# Designing a minibinder against UPF0235 protein D3M59_10095

This site on UPF0235 protein D3M59_10095, from Sphingomonadaceae, posed a problem of mixed chemistry. Arginines and acidic residues lay among alanines, prolines, serine and threonines, many of them in loops. A binder had to accommodate flexible charged groups while finding something to pack against on a surface with few large hydrophobic side chains.

Target sequence: MSCVLALRVSPRAARAGIGPWRAGADGREELEVRVTAPPTDGKANAEVIELLAKRLRLTKSSVRIVAGETSRHKRVALPLDEEAVRSLLG

Starting minibinder, 88 residues: SDDDRPVELTIVAFDENDVLIDRKIKVKEKDVKEVVEKVARRVAKRTGKDKLVLYADVRDIDYDKDSDAEIDVVIDKDGNVEMTVRER

Co-folded model of the target and the binder:
């Protein structure tokens, strides 16, 4: 099973972290993701991928940013369904 | 003037998981709201959607300032536009 998550990414955070889920402007829940990297040169995106892969026990190559590469609002494809993702995040 | 300073807009909108727009635009800070509304109306017209949500990030081009803002734009089927601005 697979899913696409809506993320809201905060670069330049003091600490990396995942969560909480928060309602976006369109009513779709977004998973908040904090990364320490700057938003430039793909560094924040690389850290998002690494953080999700580690937390969800996935390979980095299976975590794909499919939309919103330059935006705080992103779509990320995962080889897990959303229920499994939510269970693993606690 | 500070309102003439250049900023970078990163603008994205989705239809579920599909990208409707994903763009970077350099504008003057004073023009940000006008440009964002114009883009939102154009995307809504082009896609024919009853409701569109568009996200814009405003970043100062001068890296010595972390004056960032986020703009959420909701445009409905009647053409009503609501903007919510959050500053950092």
């Amino acid at each position: 099973m697979s899913c696409v998550l809506a993320l809201r990414v905060s670069p330049r955070a003091a600490r990396a972290g995942i969560g909480p889920w928060r309602a976006g402007a369109d009513g779709r829940e977004e998973l908040e993701v904090r990364v320490t990297a700057p938003p430039t040169d793909g560094k924040a995106n690389a850290e998002v991928i690494e953080l999700l892969a580690k937390r969800l026990r996935l390979t980095k190559s299976s975590v794909r940013i499919v939309a919103g590469e330059t935006s705080r609002h992103k779509r990320v494809a995962l080889p897990l369904d959303e229920e499994a993702v939510r269970s693993l995040l606690g | 003037s500070d309102d003439d300073r250049p900023v970078e807009l990163t603008i994205v909108a989705f239809d579920e998981n599909d990208v409707l727009i994903d763009r970077k635009i350099k504008v003057k800070e004073k023009d940000v709201k006008e440009v964002v509304e114009k883009v939102a109306r154009r995307v809504a017209k082009r896609t024919g959607k009853d409701k569109l949500v568009l996200y814009a990030d405003v970043r100062d081009i001068d890296y010595d300032k972390d004056s960032d803002a986020e703009i959420d734009v909701v445009i409905d089927k009647d053409g009503n536009v609501e903007m919510t601005v959050r500053e950092r």

All structures and outcomes here came from computed predictions of the interface, not from measurements. Each mutant was compared with the parent sequence, meaning the best design up to that point. Target residues are labelled as such, and all others belong to the binder.

## Aspartates on the strands

The swap p.Asp22Pro was predicted to be severely damaging. Asp22, on the binder's second strand, had made a hydrogen bond to target Thr70, and the mutant could not be placed on the target with confidence. Proline lacks a backbone NH and restricts the chain's geometry, so distortion of this strand may have mattered more than the missing side-chain bond.

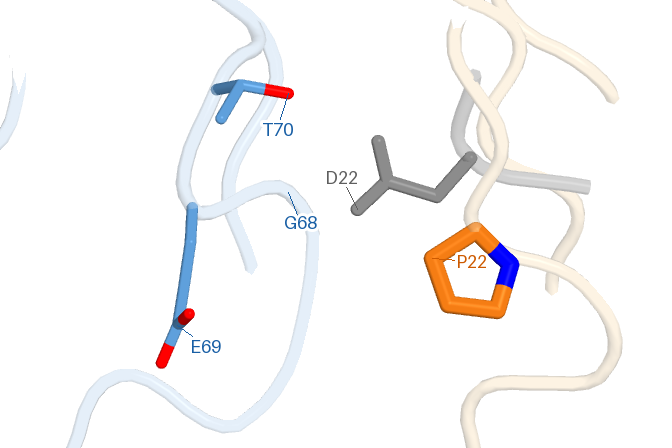
The p.Asp22Pro swap near target Gly68, Glu69 and Thr70, with the old side chain gray, the new one orange and target residues blue. Each close-up shows one of several predicted models, with close polar atoms joined by dashes; the text goes by what most predictions agree on, which may be fewer bonds.

On the third strand, p.Asp57Trp was strongly disfavored by the calculation. Asp57 had lain against target Arg72, forming a salt bridge with its side chain and a hydrogen bond to its backbone. No reliable complex emerged with tryptophan, plausibly because a bulky, neutral ring could not replace a compact carboxylate beside that arginine.

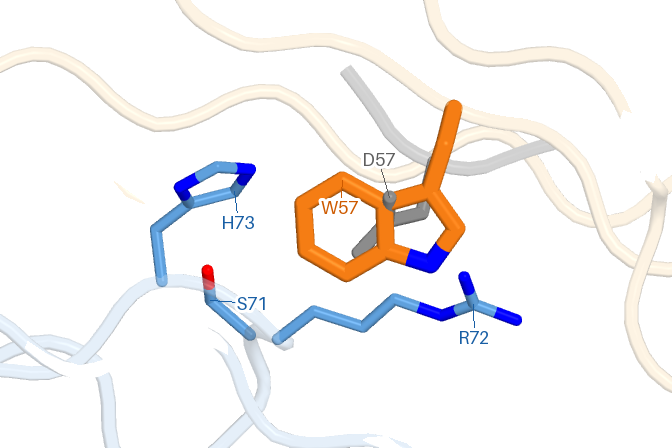
The p.Asp57Trp swap beside target Ser71, Arg72 and His73.

## The periphery and the approach to target Ser71 and Arg72

The loop swap p.Asp62Gly was predicted to be tolerated, with no real change, and was not carried forward. Neither residue made a steady contact with the target. Elsewhere, Phe14 lost its packing against target Lys74, and Arg59 moved away from the like charge of target Arg72.

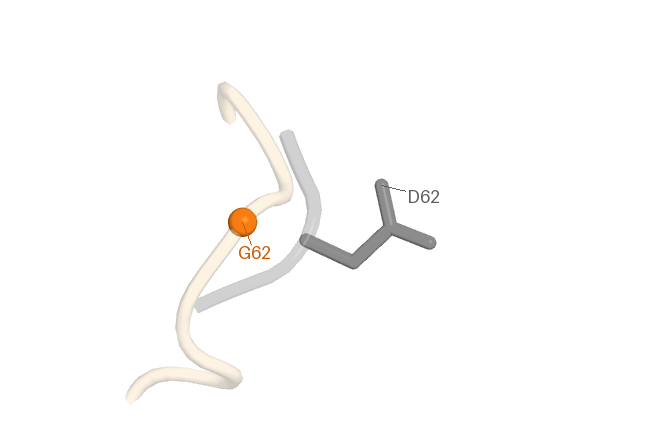
The p.Asp62Gly swap, with no target residue close enough to be drawn.

At the C-terminus, p.Arg88Glu was computed to be neutral, leaving the parent sequence unchanged. Arg88 had sat near the positive charge of target Arg72, whereas glutamate formed salt bridges with target Arg8 and Arg72. However, Glu70 lost its own bridge and packing with target Arg72. The arginine may simply have changed partners, and a new pairing of Asp66 with target Arg12 brought no net benefit.

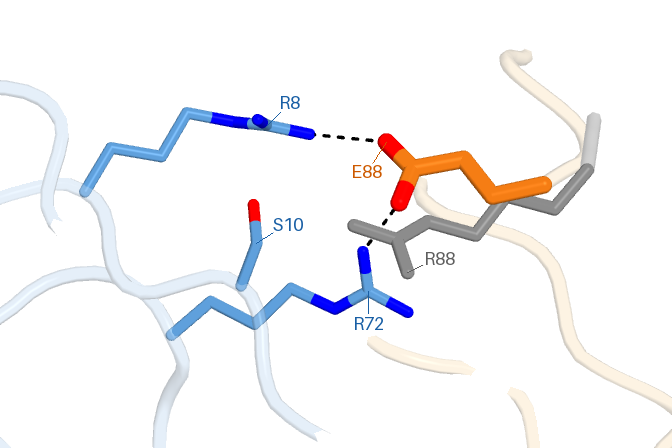
The p.Arg88Glu swap with target Arg8, Ser10 and Arg72.

The first-strand swap p.Val12Met was neither favored nor disfavored by the calculation, and valine stayed. Methionine rested against target Ser71 as valine had, so its extra length appeared to add little. Asn17 gained a hydrogen bond to target Arg75, while the losses included the bond from Asp22 to target Thr70, suggesting that this bond was dispensable.

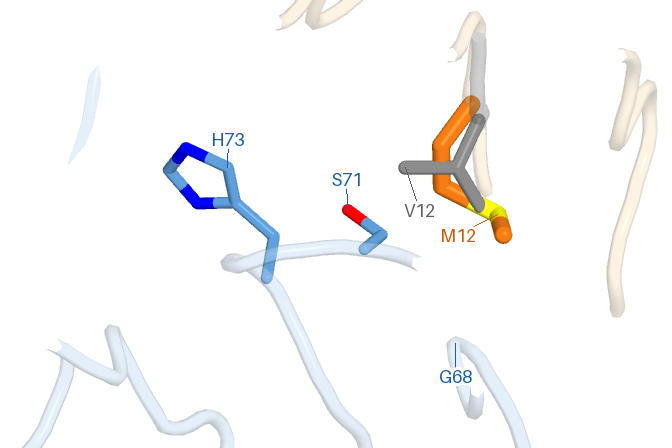
The p.Val12Met swap near target Gly68, Ser71 and His73.

The third-strand mutant p.Arg59Gln was predicted to be tolerated but offered no gain and was set aside. Arg59 had packed against target Pro39 while lying close to target Arg72; glutamine only grazed the proline. Relief of charge repulsion may have offset the reduced packing.

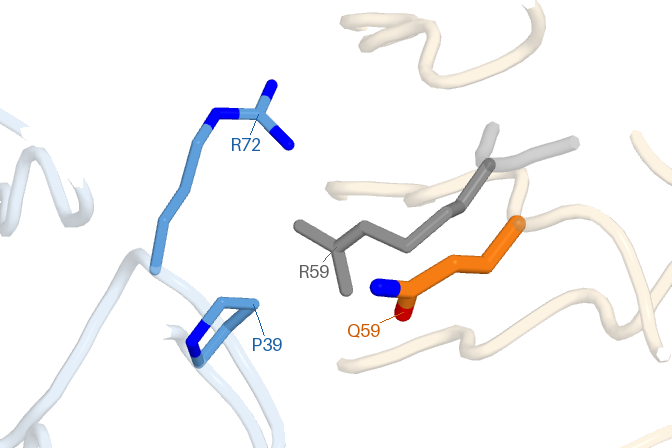
The p.Arg59Gln swap with target Pro39 and Arg72.

On the first strand, p.Thr10Pro was predicted to be advantageous and entered the parent sequence. Proline kept threonine's packing against target Thr70 and Ser71. Tyr55 and Arg59 gained hydrogen bonds to the backbone of target Ala25 and Thr70, respectively, while Asp22 lost its bond to target Thr70 and Phe14 left target Lys74. The rigid ring may have helped seat the sheet differently, since the contacts at position 10 did not explain the gain.

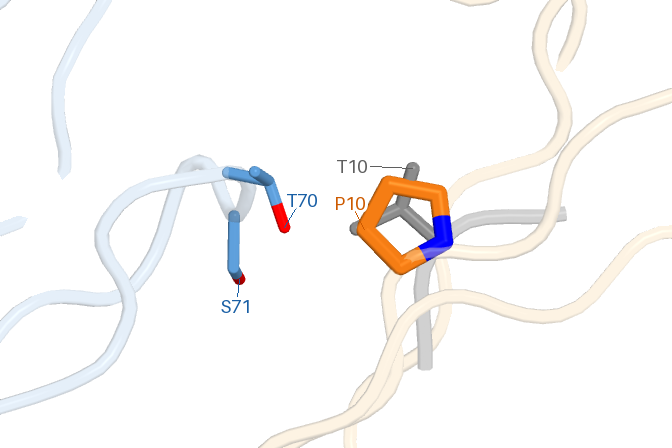
The p.Thr10Pro swap beside target Thr70 and Ser71.

The double mutant p.Val12Thr + p.Ser67Gln was computed to be unfavorable. Thr12 kept the packing against target Ser71 and added a hydrogen bond to it, loop position 67 had no steady target contact before or after, and Asp66 gained a salt bridge to target Arg12. These contacts did not account for the decline. Burying a hydroxyl can cost more than its hydrogen bond repays, but neither swap was tested alone.

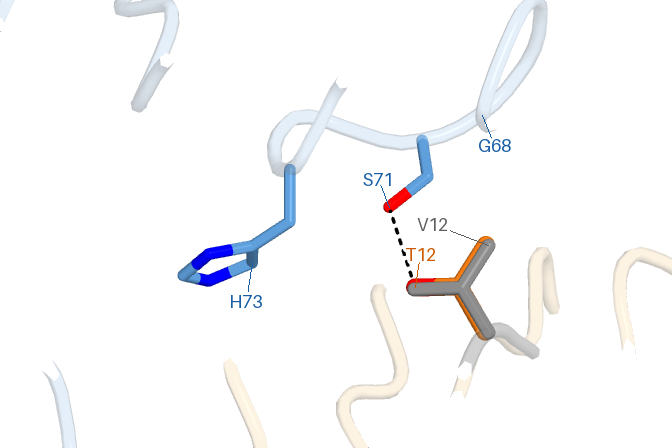
The p.Val12Thr swap near target Gly68, Ser71 and His73.

## The sheet face and its connecting loops

In the loop after the first strand, p.Asn17Trp was predicted to impair binding severely. Asn17 had packed against target Val4 and made a hydrogen bond to target Arg28. The mutant gave no trustworthy bound arrangement. A large indole probably fitted poorly where a small amide had served as the arginine's partner.

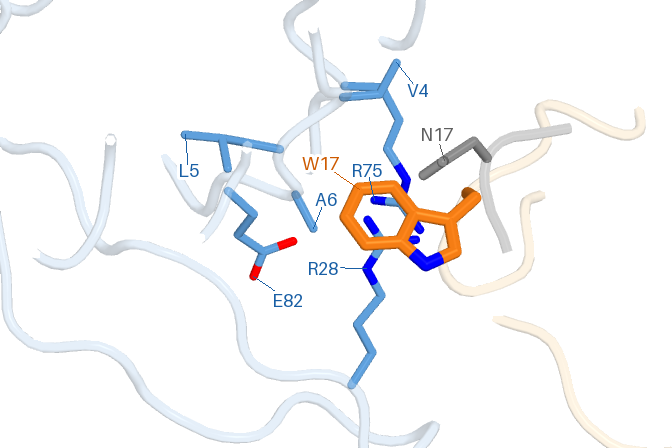
The p.Asn17Trp mutant laid onto the earlier design's pose, near target Val4, Arg28 and Arg75.

The calculation strongly disfavored p.Arg59Gly. In this parent sequence, Arg59 donated a hydrogen bond to the backbone of target Thr70, whereas glycine made no lasting contact. New contacts between Glu70 and target His73 did not compensate. Because glutamine had been tolerated earlier, the likely cause was loss of the whole side chain, or glycine's flexibility within a strand, rather than loss of charge.

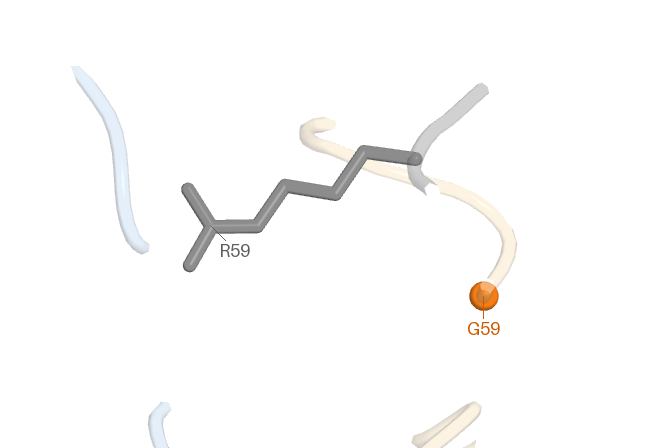
The p.Arg59Gly swap, with the old binder laid onto the new pose and no target residue near enough to draw.

The first-strand swap p.Phe14Glu was computed to be highly unfavorable. The phenyl ring had lain against target Ala67, His73 and Arg75, and with glutamate the binder's placement became uncertain. A nearby arginine was evidently not enough to make an acid suitable; this position seemed to call for a broad nonpolar surface.

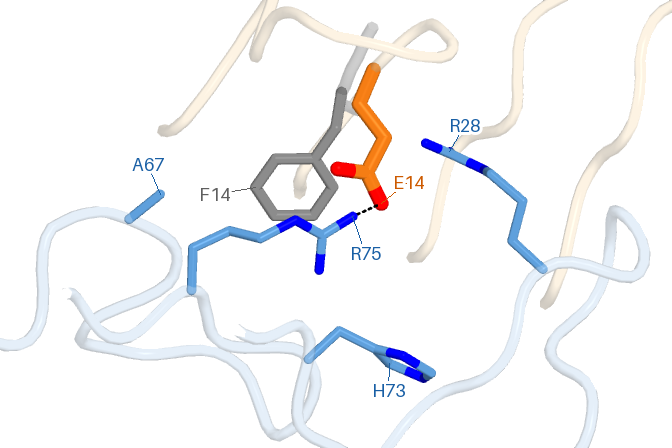
The p.Phe14Glu swap among target Arg28, Ala67, His73 and Arg75.

Together, p.Asp57His + p.Asp66Phe were predicted to be very damaging. Asp57 had formed a salt bridge and a hydrogen bond with target Arg72, while Asp66, in a loop, only brushed target Arg12. No dependable complex was obtained. Removing the charge at position 57 was a plausible cause, in line with the tryptophan mutant, although Phe66 could also have contributed.

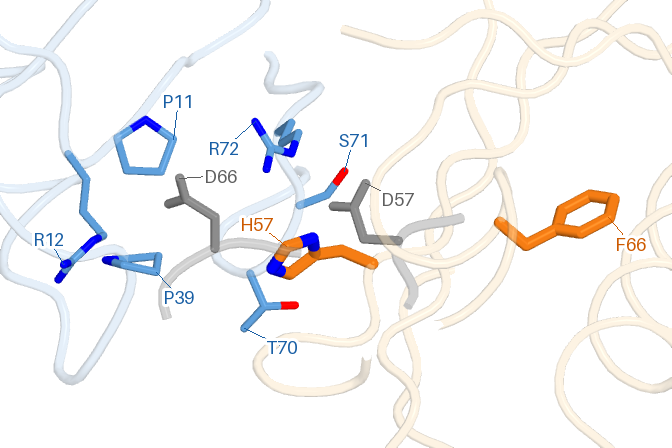
The p.Asp57His + p.Asp66Phe mutant laid onto the earlier design's pose, near target Arg12, Pro39 and Arg72.

On the second strand, p.Val19Met was heavily disfavored by the calculation. Valine had scarcely reached target Ala67, and methionine packed against it. Yet Pro10 lost contact with target Ser71, and Asp22 and Tyr55 lost hydrogen bonds to the backbone of target Gly68 and Ala25, respectively. Although other hydrogen bonds formed, the longer side chain may have won its local contact by shifting the rest of the sheet.

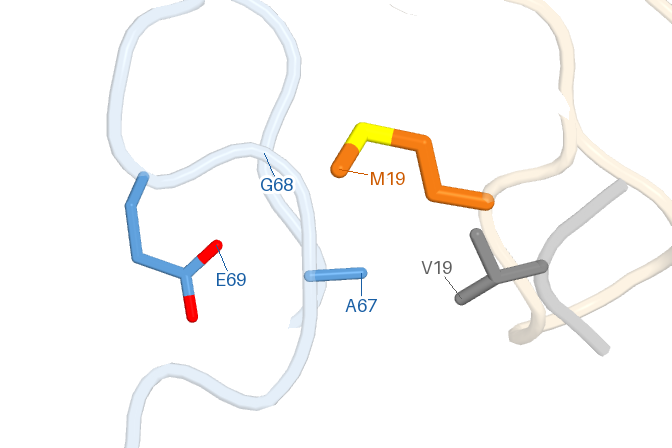
The p.Val19Met swap beside target Ala67, Gly68 and Glu69.

The swap p.Arg59Trp was predicted to improve binding and joined Pro10 in the parent sequence. Tryptophan gave up the hydrogen bond to the backbone of target Thr70 and packed against target Pro11 and Pro39, while the backbone of Tyr63 gained a hydrogen bond to target Arg12. Aromatic faces pair well with proline rings. Together with the glutamine and glycine mutants, this suggested that position 59 needed a side chain and rewarded packing more than charge.

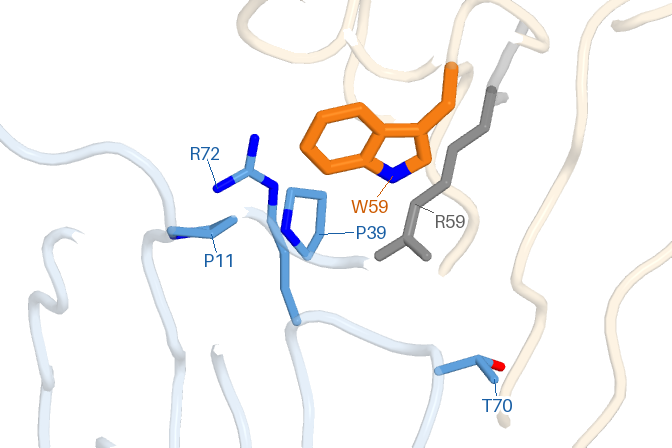
The p.Arg59Trp swap with target Pro11, Pro39, Thr70 and Arg72.

The pair p.Glu16Gly + p.Ile21Leu was computed to be favorable, and both swaps were carried forward. Loop position 16 kept its backbone hydrogen bonds to target Arg28 and Arg75, and position 21, on the second strand, had no steady target contact in either form. Val19 and Val74 gained packing against target Ala67 and Ala25, respectively, while Phe14, Asn17 and Val53 lost some of theirs. Glycine may have eased the loop's geometry, but the credit could not be assigned to either swap.

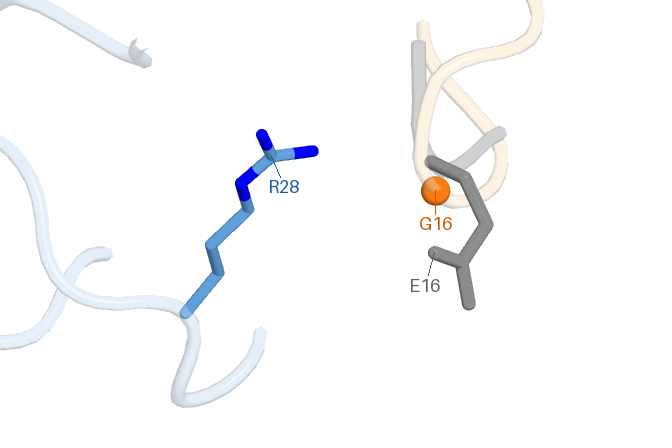
The p.Glu16Gly swap beside target Arg28.

## The third strand and the loop beyond it

The mutant p.Tyr55Ser was predicted to be highly damaging. Tyr55 had packed against target Ala25 and His73 and made a hydrogen bond to that alanine's backbone. Serine kept only the histidine contact, and Gly16 and Asn17 lost their bonds to target Arg28. A hydroxyl on a short side chain apparently could not substitute for tyrosine's reach and aromatic surface.

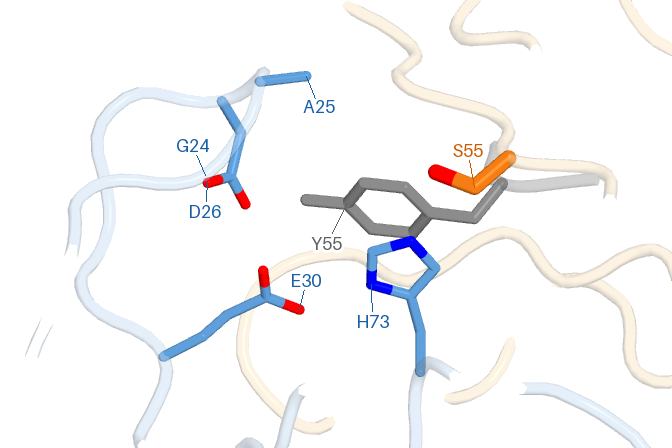
The p.Tyr55Ser swap near target Gly24, Ala25, Asp26, Glu30 and His73.

In the loop following that strand, p.Tyr63Phe was strongly disfavored by the calculation. Tyr63 had rested on target Thr40 and bonded through its backbone to target Arg12. Phenylalanine made only glancing contact with that arginine, and Ser67 lost a hydrogen bond to target Arg72. The hydroxyl had no identified bond to the target, so its role was unclear, though it may have helped position the loop.

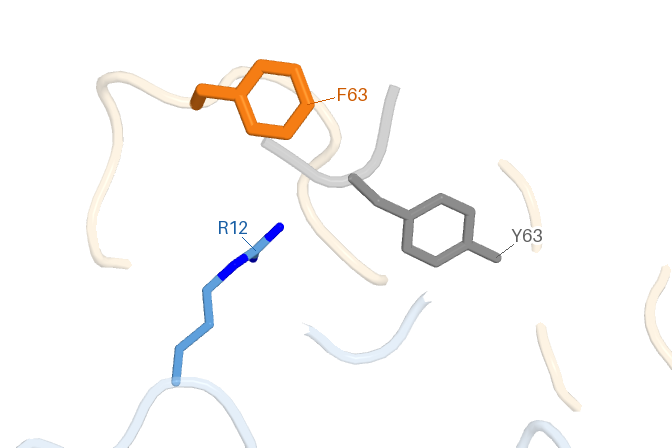
The p.Tyr63Phe swap near target Arg12, with the old binder laid onto the new pose.

The swap p.Asp57Leu was predicted to impair binding greatly. Aspartate's salt bridge and packing with target Arg72 gave way to marginal contact with target Thr70 and Arg72, and Tyr63 lost its hold on target Arg12 and Thr40. A new bridge from Asp68 to target Arg72 did not rescue the mutant. Since leucine roughly resembles aspartate in shape, the result pointed to a need for negative charge at this particular position.

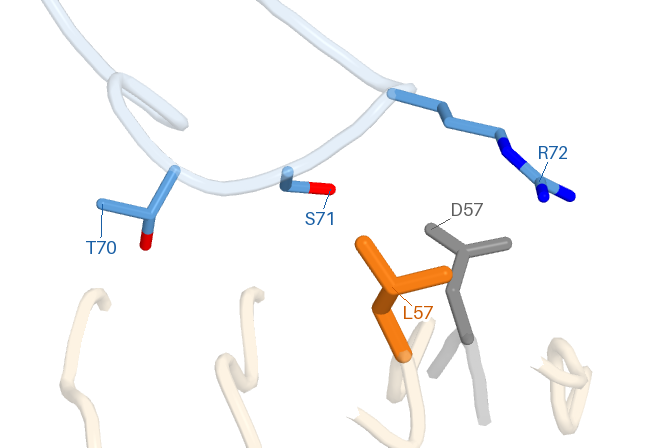
The p.Asp57Leu swap beside target Thr70, Ser71 and Arg72.

## The whole interface

The best design carried p.Thr10Pro + p.Glu16Gly + p.Ile21Leu + p.Arg59Trp. It was computed to be far more favorable than the start, and its interface was predicted with confidence.

Final sequence: SDDDRPVELPIVAFDGNDVLLDRKIKVKEKDVKEVVEKVARRVAKRTGKDKLVLYADVWDIDYDKDSDAEIDVVIDKDGNVEMTVRER

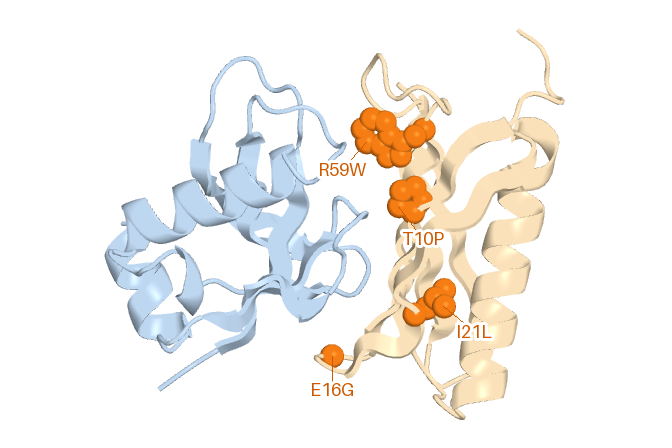
The final complex, with the target pale blue, the binder pale orange and side chains that differ from the start as orange spheres.

The predictions favored a binder that combined a well-placed acid with aromatic packing. Asp57 paired with target Arg72, supported by Glu70, which also reached target Arg8. Among the aromatics, Phe14 lay against target Arg75, Tyr55 against target Ala25 and His73, Trp59 against target Pro11 and Pro39, and Tyr63 against target Thr40. Compact residues suited the remaining contacts: Pro10 beside target Thr70 and Ser71, Val19 beside target Ala67, and polar Asn17 at target Arg28. Position 16 bonded through its backbone, and glycine there was tested only alongside Leu21.

The calculations argued against removing the acid at position 57, shortening Tyr55, dropping the hydroxyl of Tyr63 or putting an acid at position 14. They also disfavored added bulk at positions 17 and 19, proline at 22 and glycine at 59. An extra salt bridge or hydrogen bond did not by itself predict better binding, so a new contact was best weighed against whatever shifted elsewhere in the interface.